Student: The target is immunity protein Imm1 from Actinomycetes, or possibly one domain of it: MGVSLYYTARRATPLTDAELTAVGQVVDTYNANAPFSLEEEGLYLYDRLESGTVLDGSTKLPTADDRAVPSLVHWLAGITALRSAVPDAHWTFTLDDYEIDWDDHTGYHLPGLAD

The starting binder is a nanobody: EVQLVESGGGLVQAGDSLRLSCTASGRTSSIYLMAWFRQAPGKEREFVSVIGWYSGVADYADSVRGRFSISADSAKNTVYLQMNSLKPEDTAVYYCAVLGLTGPWGSRPREDYSHWGQGTQVTVSS

This is the structural model for those sequences.
Amino acid sequence: MGVSLYYTARRATPLTDAELTAVGQVVDTYNANAPFSLEEEGLYLYDRLESGTVLDGSTKLPTADDRAVPSLVHWLAGITALRSAVPDAHWTFTLDDYEIDWDDHTGYHLPGLAD
Amino acid sequence: EVQLVESGGGLVQAGDSLRLSCTASGRTSSIYLMAWFRQAPGKEREFVSVIGWYSGVADYADSVRGRFSISADSAKNTVYLQMNSLKPEDTAVYYCAVLGLTGPWGSRPREDYSHWGQGTQVTVSS
């Protein structure tokens, strides 16, 4: 039984070519440099999107605590970069049912995590 | 809307080297991973190598690891496959393929790839 991160960006207009390039750079870089084996999903983006959604995805954390925390630190940085690539959208980011807070200076953060 | 064109195939002898190219055109902003696959007669298309379009991080099938090298030149929208120490069992049609922004990083089943080139024949005689 694992824990997952969920991230969604909503807006009326599709991603521009510049935004697609920036998203691709983030996803490629963070997935290629994941701290553990890519046997795990990484930043998965769904192919089929509801109307008004421009990005939607999930990533599953490792179940072992010694891998889960470093992975979470990595993906919080990755989703922060992803939101920064598409800033003109309404973002939702959750750890299972827990909404992760955004800070304008530090990006996405969790209380007590590597802080 | 991405178009892929492979080139560089040919007839070579065992032990020779050959360099394949795959040039992407059209809507290249959606490219995420580029991969090489190959298909020998009577066999299914099999994974050879993959590279992250932006990261340059590569991976290989065990059968080619240490002999083949994949690289990307983003300025030219081109991916290369340098094939060294070729063997008769490397004989196949080689295809490049593009994976969009869906799915995990790494080697993926051929069904996940959205666009394919026409293929280039590599024949290795003993």
């Amino acid at each position: 039984m694992g824990v997952s991160l969920y991230y969604t960006a909503r807006r009326a207009t599709p991603l521009t070519d510049a935004e697609l390039t920036a998203v691709g750079q983030v996803v490629d870089t963070y997935n290629a440099n994941a701290p553990f084996s890519l046997e795990e999903e990484g930043l998965y983006l769904y192919d089929r999107l509801e109307s008004g959604t421009v990005l939607d995805g999930s990533t599953k954390l490792p179940t072992a605590d010694d891998r889960a925390v470093p992975s979470l630190v990595h993906w919080l940085a990755g989703i922060t970069a992803l939101r920064s690539a598409v800033p003109d959208a309404h973002w939702t980011f959750t750890l299972d049912d827990y909404e992760i807070d955004w800070d304008d200076h530090t990006g996405y953060h969790l209380p007590g995590l590597a802080d | 809307e991405v178009q892929l064109v492979e080139s560089g195939g040919g007839l070579v002898q065992a032990g020779d080297s050959l360099r394949l190219s795959c040039t992407a055109s059209g809507r290249t902003s959606s490219i995420y991973l580029m991969a090489w696959f190959r298909q020998a007669p009577g066999k299914e298309r099999e994974f050879v190598s993959v590279i992250g379009w932006y990261s340059g991080v590569a991976d290989y099938a065990d059968s080619v690891r240490g002999r083949f090298s994949i690289s990307a030149d983003s300025a030219k929208n081109t991916v290369y496959l340098q094939m060294n120490s070729l063997k008769p069992e490397d004989t196949a049609v080689y295809y490049c393929a593009v994976l969009g922004l869906t799915g995990p990083w790494g080697s993926r089943p051929r069904e996940d790839y959205s666009h394919w080139g026409q293929g280039t024949q590599v024949t290795v005689s003993s």

Where do they meet?

Tutor: Along a target helix and its neighbouring loops. With each chain numbered sequentially, binder Trp53, Tyr54, Ser55 and Trp105 all hydrogen-bond to target Asp28. CDR1 reaches target Asp17 and Asn31, and CDR3 lies against target Tyr44 and Asp47. The structures, and each change's effect on binding, are computed rather than measured.

Student: Taking that as the reference, what does S55N do?

Tutor: It is predicted to weaken binding greatly. Ser55 in CDR2 rests on target Asp28 and bonds to it through both backbone and hydroxyl. With asparagine, no reliable pose emerges, perhaps because the longer amide cannot reproduce that close geometry.

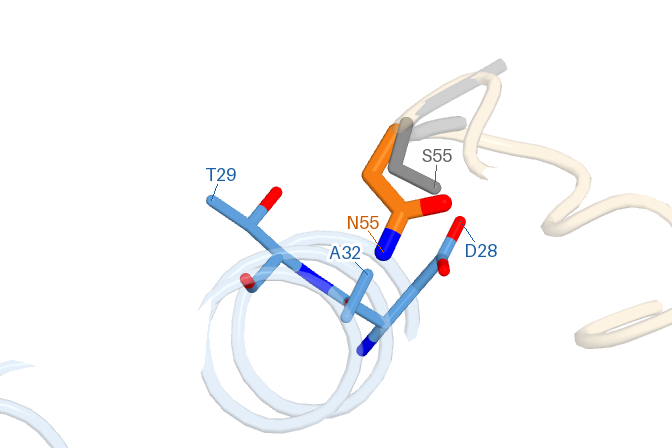
S55N overlaid on the reference pose near target Asp28, with the old side chain gray, the new orange and target residues blue. The close-ups each come from a single predicted structure, whose polar contacts are dashed; some don't hold up in repeat predictions, and the text doesn't count them.

Student: And W53L?

Tutor: It scores level with the reference, which stays. Either residue bonds to target Asp28 through its backbone, so the ring seems dispensable. Binder Tyr32 loses its bond to target Asn31.

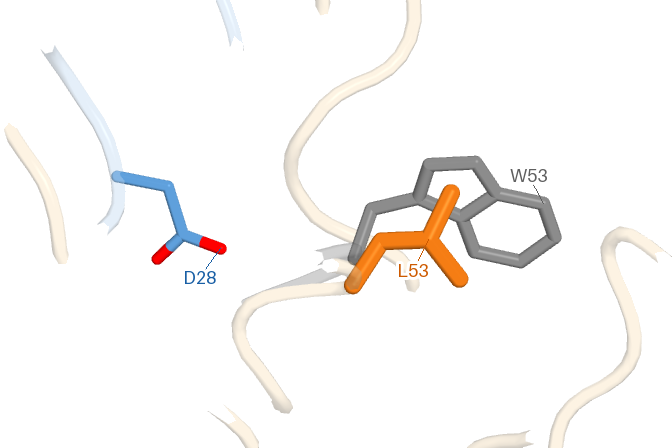
W53L beside target Asp28.

Student: What about S29P+Y32F in CDR1?

Tutor: The pair is computed to be neutral and is not kept. Removing both hydroxyls removes the bonds to target Asp17 and Asn31, and the new residues only graze the helix. Extra CDR3 packing on target Leu45 and Asp28 may compensate.

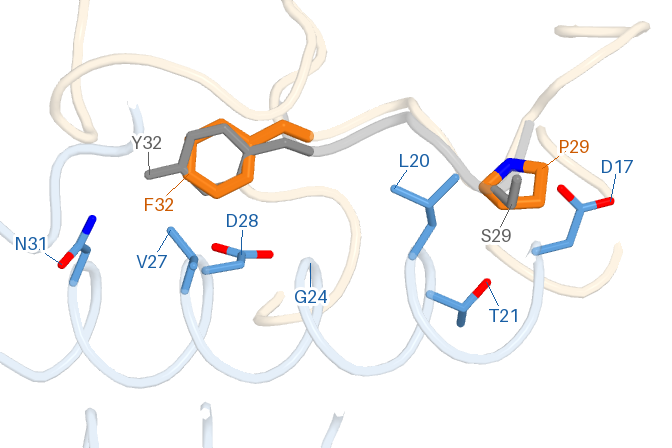
S29P+Y32F with target Asp17, Asp28 and Asn31.

Student: How does L101H+W105L in CDR3 fare?

Tutor: It scores below the reference. Position 101 leaves target Val23 and Gly24 for Asp47. Leu105 loses tryptophan's bond to target Asp28 and its cover of Asn31, Ala32 and Leu38. New bonds from binder Thr102 to the target's backbone apparently cannot offset this.

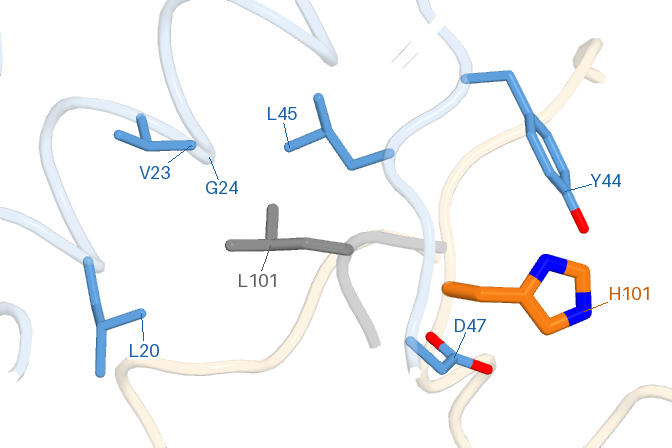
L101H among target Val23, Gly24 and Asp47.

Student: And Y32L+G103T?

Tutor: That is computed to be unfavorable. Leu32 still lies on the helix but cannot bond to target Asn31, and Thr103 loses glycine's light contact with the target loop. Binder Trp105 also loses its bond to target Asp28. Either change could be responsible.

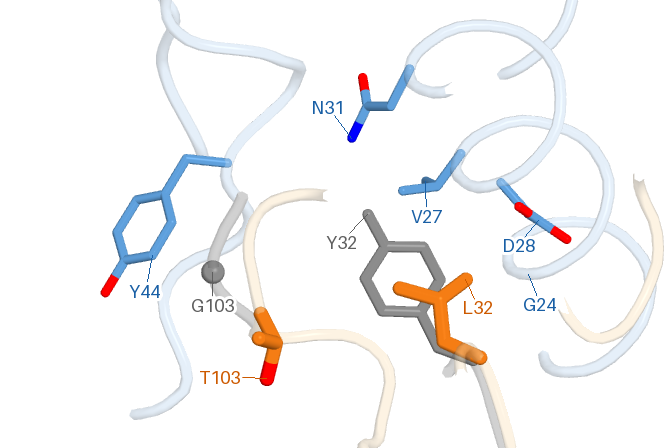
Y32L+G103T with target Val27, Asn31 and Tyr44.

Student: What happens with W53L+W105Y?

Tutor: It is predicted to strengthen binding and becomes the reference. Leu53 keeps the backbone bond to target Asp28. Tyr105 stays against target Asn31 and Ala32 but gives up Asp28 and Leu38. Since W53L alone is neutral, tyrosine is the likelier cause, though its reduced contacts do not explain the gain.

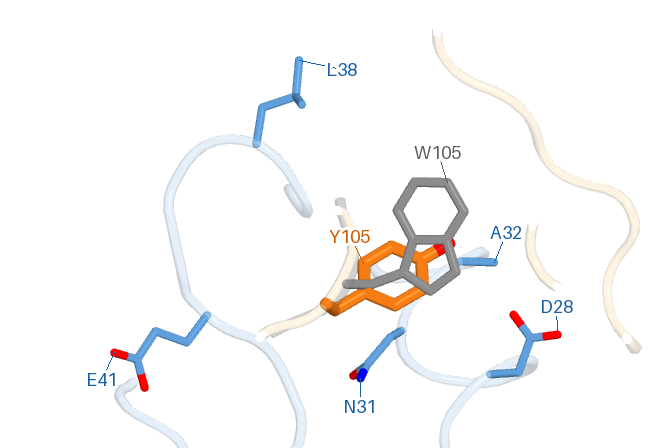
W105Y near target Asn31, Ala32 and Leu38.

Student: From there, Y54F+S55N?

Tutor: It scores far below the reference, and the nanobody cannot be placed with confidence. Tyr54 ordinarily lies across target Gly24, Gln25 and Asp28, beside binder Ser55. S55N is damaging by itself, so this says little about the tyrosine's hydroxyl.

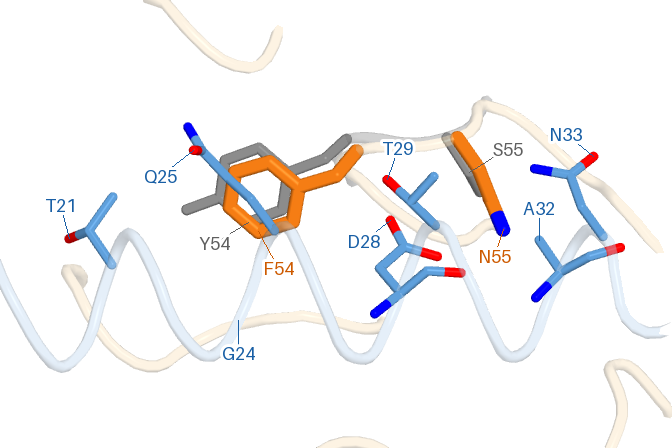
Y54F+S55N overlaid on the reference pose near target Gly24, Gln25 and Asp28.

Student: What of S29P+T102G?

Tutor: It is predicted to weaken binding. Pro29 trades the bond to target Asp17 for contact with Leu20, Gly102 loses threonine's packing on target Leu45 and Asp47, and the binder shifts. Because S29P is tolerated alongside Y32F, the missing side chain at 102 is a suspect, but it is not isolated.

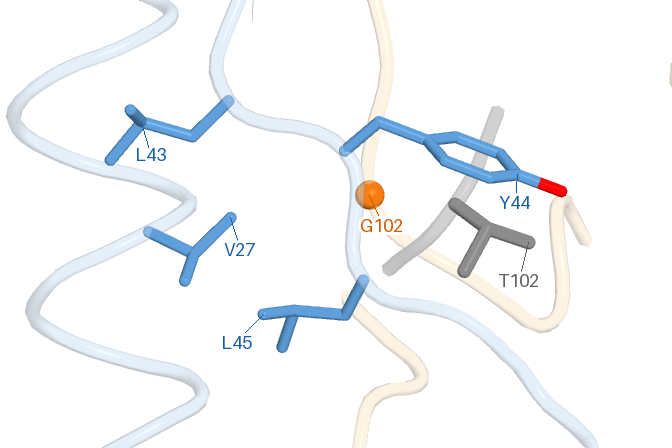
T102G near target Tyr44 and Leu45, with the old binder overlaid on the new pose.

Student: And G106L?

Tutor: It is computed to be favorable and is carried forward. Neither residue holds a contact with the target, but binder Pro104 now meets target Tyr44, and binder Tyr105 bonds to the backbone of target Asp28. Replacing a flexible glycine may steady CDR3 in a useful shape.

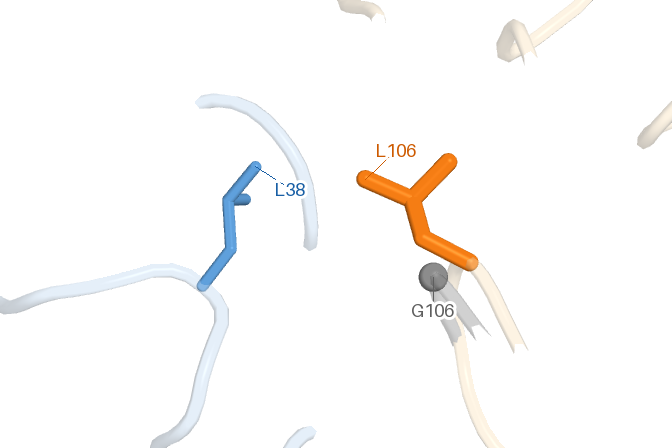
G106L with target Leu38.

Student: How about P104D+L106Q?

Tutor: That is computed to be strongly unfavorable. Asp104 loses proline's contact with target Tyr44, while position 106 stays off the target. The pose moves, and binder Thr102 and Tyr105 lose contacts too. A carboxylate probably suits this acidic target poorly, although glutamine could also disturb the loop.

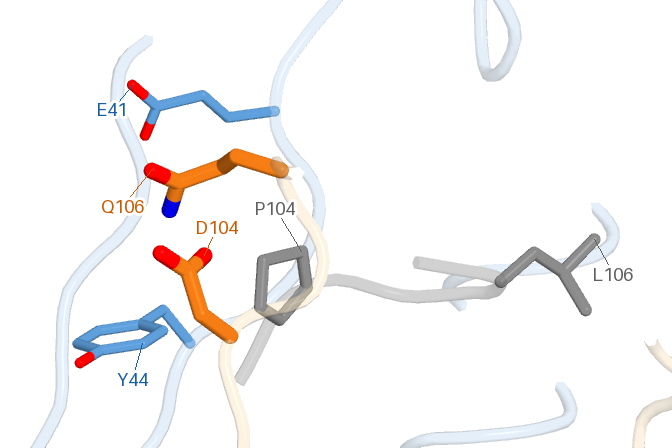
P104D+L106Q near target Glu41 and Tyr44, with the old binder overlaid on the new pose.

Student: What does L33A+T102S do?

Tutor: It scores above the reference and replaces it. Ser102 gives up threonine's packing on target Leu45 and Tyr46 but gains a hydrogen bond to Asp47, a natural partner for a hydroxyl. Position 33 in CDR1 has no lasting target contact either way, yet could act indirectly, so the credit belongs to the pair.

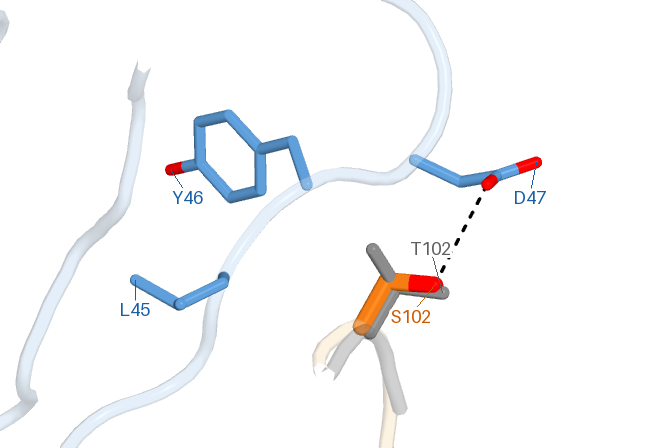
T102S beside target Leu45, Tyr46 and Asp47.

Student: How does Y54K+P104F compare?

Tutor: It scores far below the reference and yields no trustworthy pose. The design replaces both the ring lying over target Gly24, Gln25 and Asp28 and the proline against target Tyr44. Lysine complements the target's charge but may cover the helix poorly, while phenylalanine could crowd or loosen CDR3. Their effects cannot be separated.

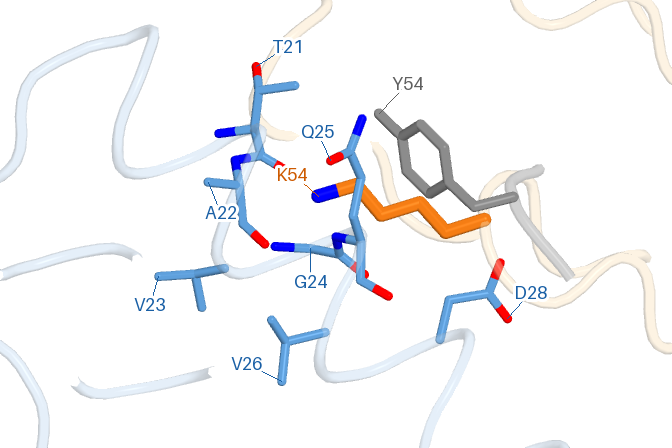
Y54K overlaid on the reference pose near target Gly24, Gln25 and Asp28.

Student: And R27Y?

Tutor: It is predicted to weaken binding sharply. Binder Arg27 forms a salt bridge with target Asp17, whereas uncharged tyrosine merely brushes target Leu20. The binder shifts, and its Ser29 loses bonds to target Asp17 and Thr21. The charge pair appears to anchor CDR1.

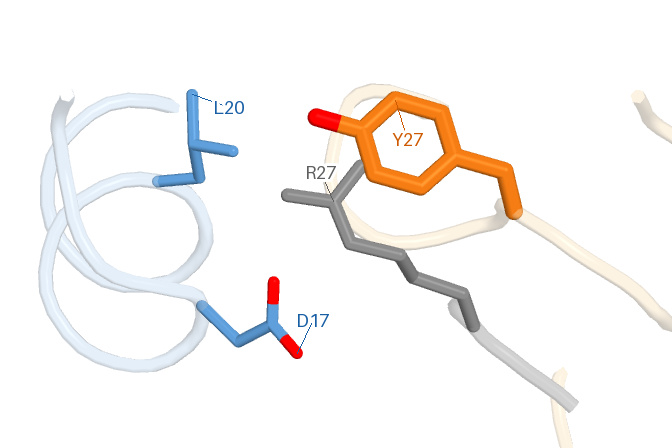
R27Y with target Asp17 and Leu20.

Student: What about L101G+S114A in CDR3?

Tutor: The pair is computed to be highly unfavorable. Leu101 makes a hydrophobic contact with target Val23, while glycine only skims target Asp47. The pose moves, breaking the bonds from binder Gly103 and Tyr105 to the target's backbone. Position 114 holds no target contact in either design, so the missing leucine is the likelier cause.

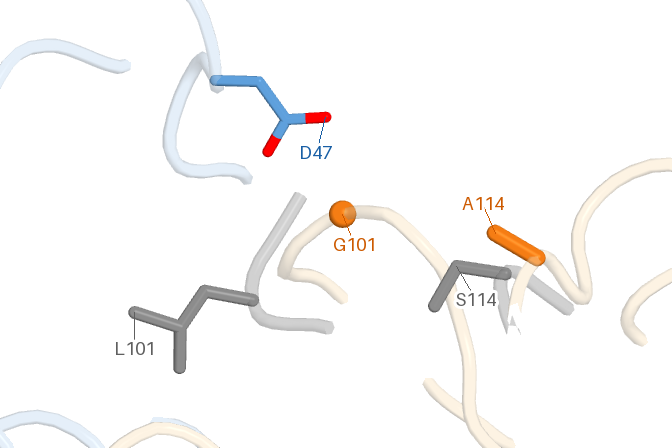
L101G+S114A with target Asp47, the old binder overlaid on the new pose.

Student: And S29D+Y105M?

Tutor: It scores well below the reference, with no dependable placement. In the reference, binder Ser29 bonds to target Asp17 and Thr21, and binder Tyr105 bonds to target Asp28 while covering Asn31, Ala32 and Leu38. Aspartate would put a negative charge beside target Asp17, and methionine has neither ring nor hydroxyl, so both changes may contribute.

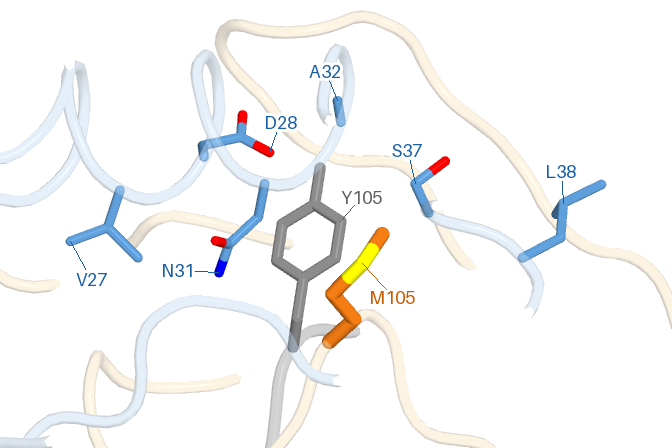
Y105M near target Asp28, Asn31, Ala32 and Leu38.

Student: What happens with S29L+L101G?

Tutor: Binding is predicted to weaken greatly. Leu29 loses serine's bonds to target Asp17 and Thr21, and Gly101 again gives up target Val23. The binder moves, gaining some CDR1 contacts but losing CDR2 packing on target Asp28 and Ala32. Both designs containing L101G fare badly, though neither tests it alone.

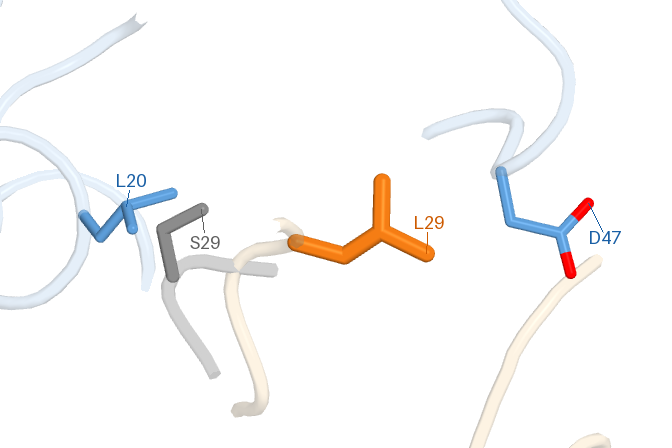
S29L near target Leu20 and Asp47, with the old binder overlaid on the new pose.

Student: And V57L in CDR2?

Tutor: It is computed to be about neutral, so valine stays. Both side chains rest against target Ala32, and the extra carbon seems to fit without adding anything.

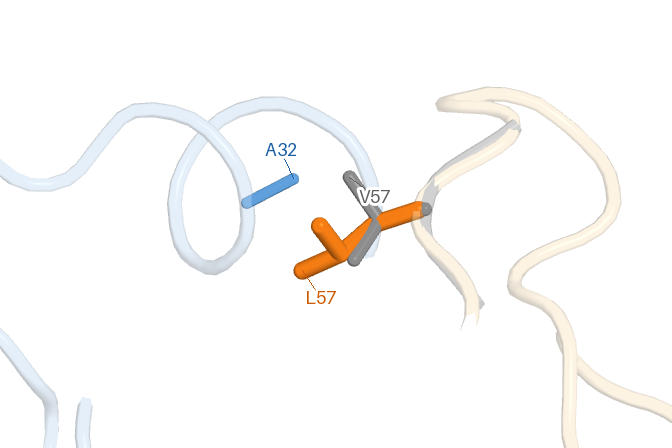
V57L beside target Ala32.

Student: How about V57P+L101M?

Tutor: That is computed to be strongly unfavorable, and the pose is too uncertain to read contacts from. The original side chains meet target Ala32 and Val23. Proline may distort the CDR2 backbone, or flexible methionine may fit less well than branched leucine.

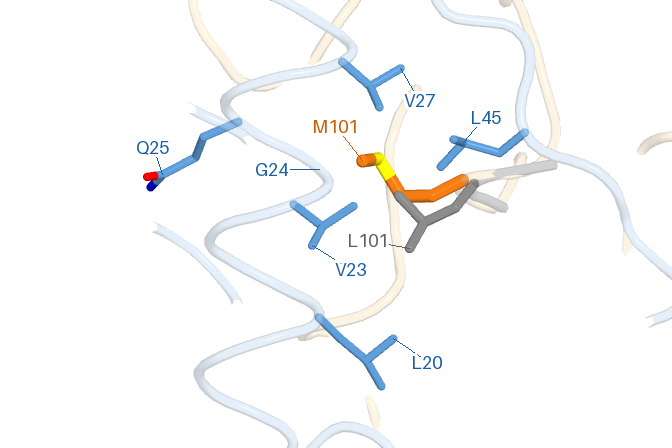
L101M overlaid on the reference pose near target Leu20, Val23 and Gly24.

Student: Which design comes out best overall?

Tutor: The one carrying L33A+W53L+T102S+W105Y+G106L, which scores far above the start and has a confidently predicted interface: EVQLVESGGGLVQAGDSLRLSCTASGRTSSIYAMAWFRQAPGKEREFVSVIGLYSGVADYADSVRGRFSISADSAKNTVYLQMNSLKPEDTAVYYCAVLGLSGPYLSRPREDYSHWGQGTQVTVSS

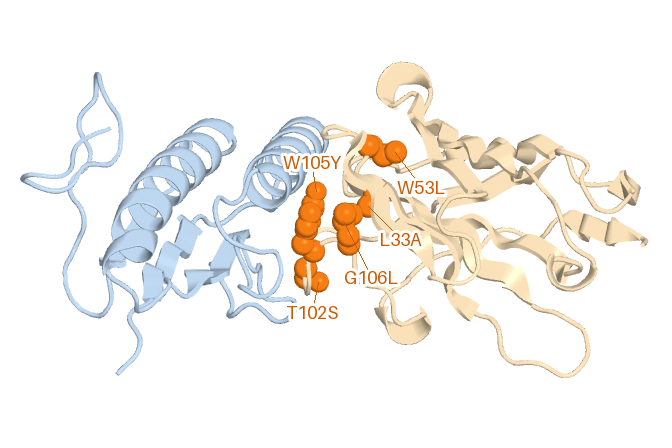
The final complex, with the target pale blue, the binder pale orange and side chains that differ from the start as orange spheres.

Student: So what does this target want from a binder?

Tutor: The predictions favor a partner for each of three target aspartates. Asp17 takes the positive charge of binder Arg27 and the hydroxyl of Ser29. Asp28 takes bonds from the CDR2 backbone, from small Ser55 and from aromatic Tyr105. Asp47 pairs with the hydroxyl of binder Ser102.

Around those bonds, they favor binder rings at 32 and 54 lying on the target helix, hydrophobic Leu101 on target Val23, and valine or leucine at 57 on target Ala32. In CDR3, Gly103 and Pro104 follow the target loop, and Leu106 seems to help indirectly. Position 53 accepts leucine as readily as tryptophan.

They disfavor losing the charge at binder position 27 or putting asparagine at 55. Less certainly, because these changes come in pairs, they also disfavor acidic residues at 29 or 104, glycine at 101 or 102, proline at 57, and removing the ring at 32, 54 or 105.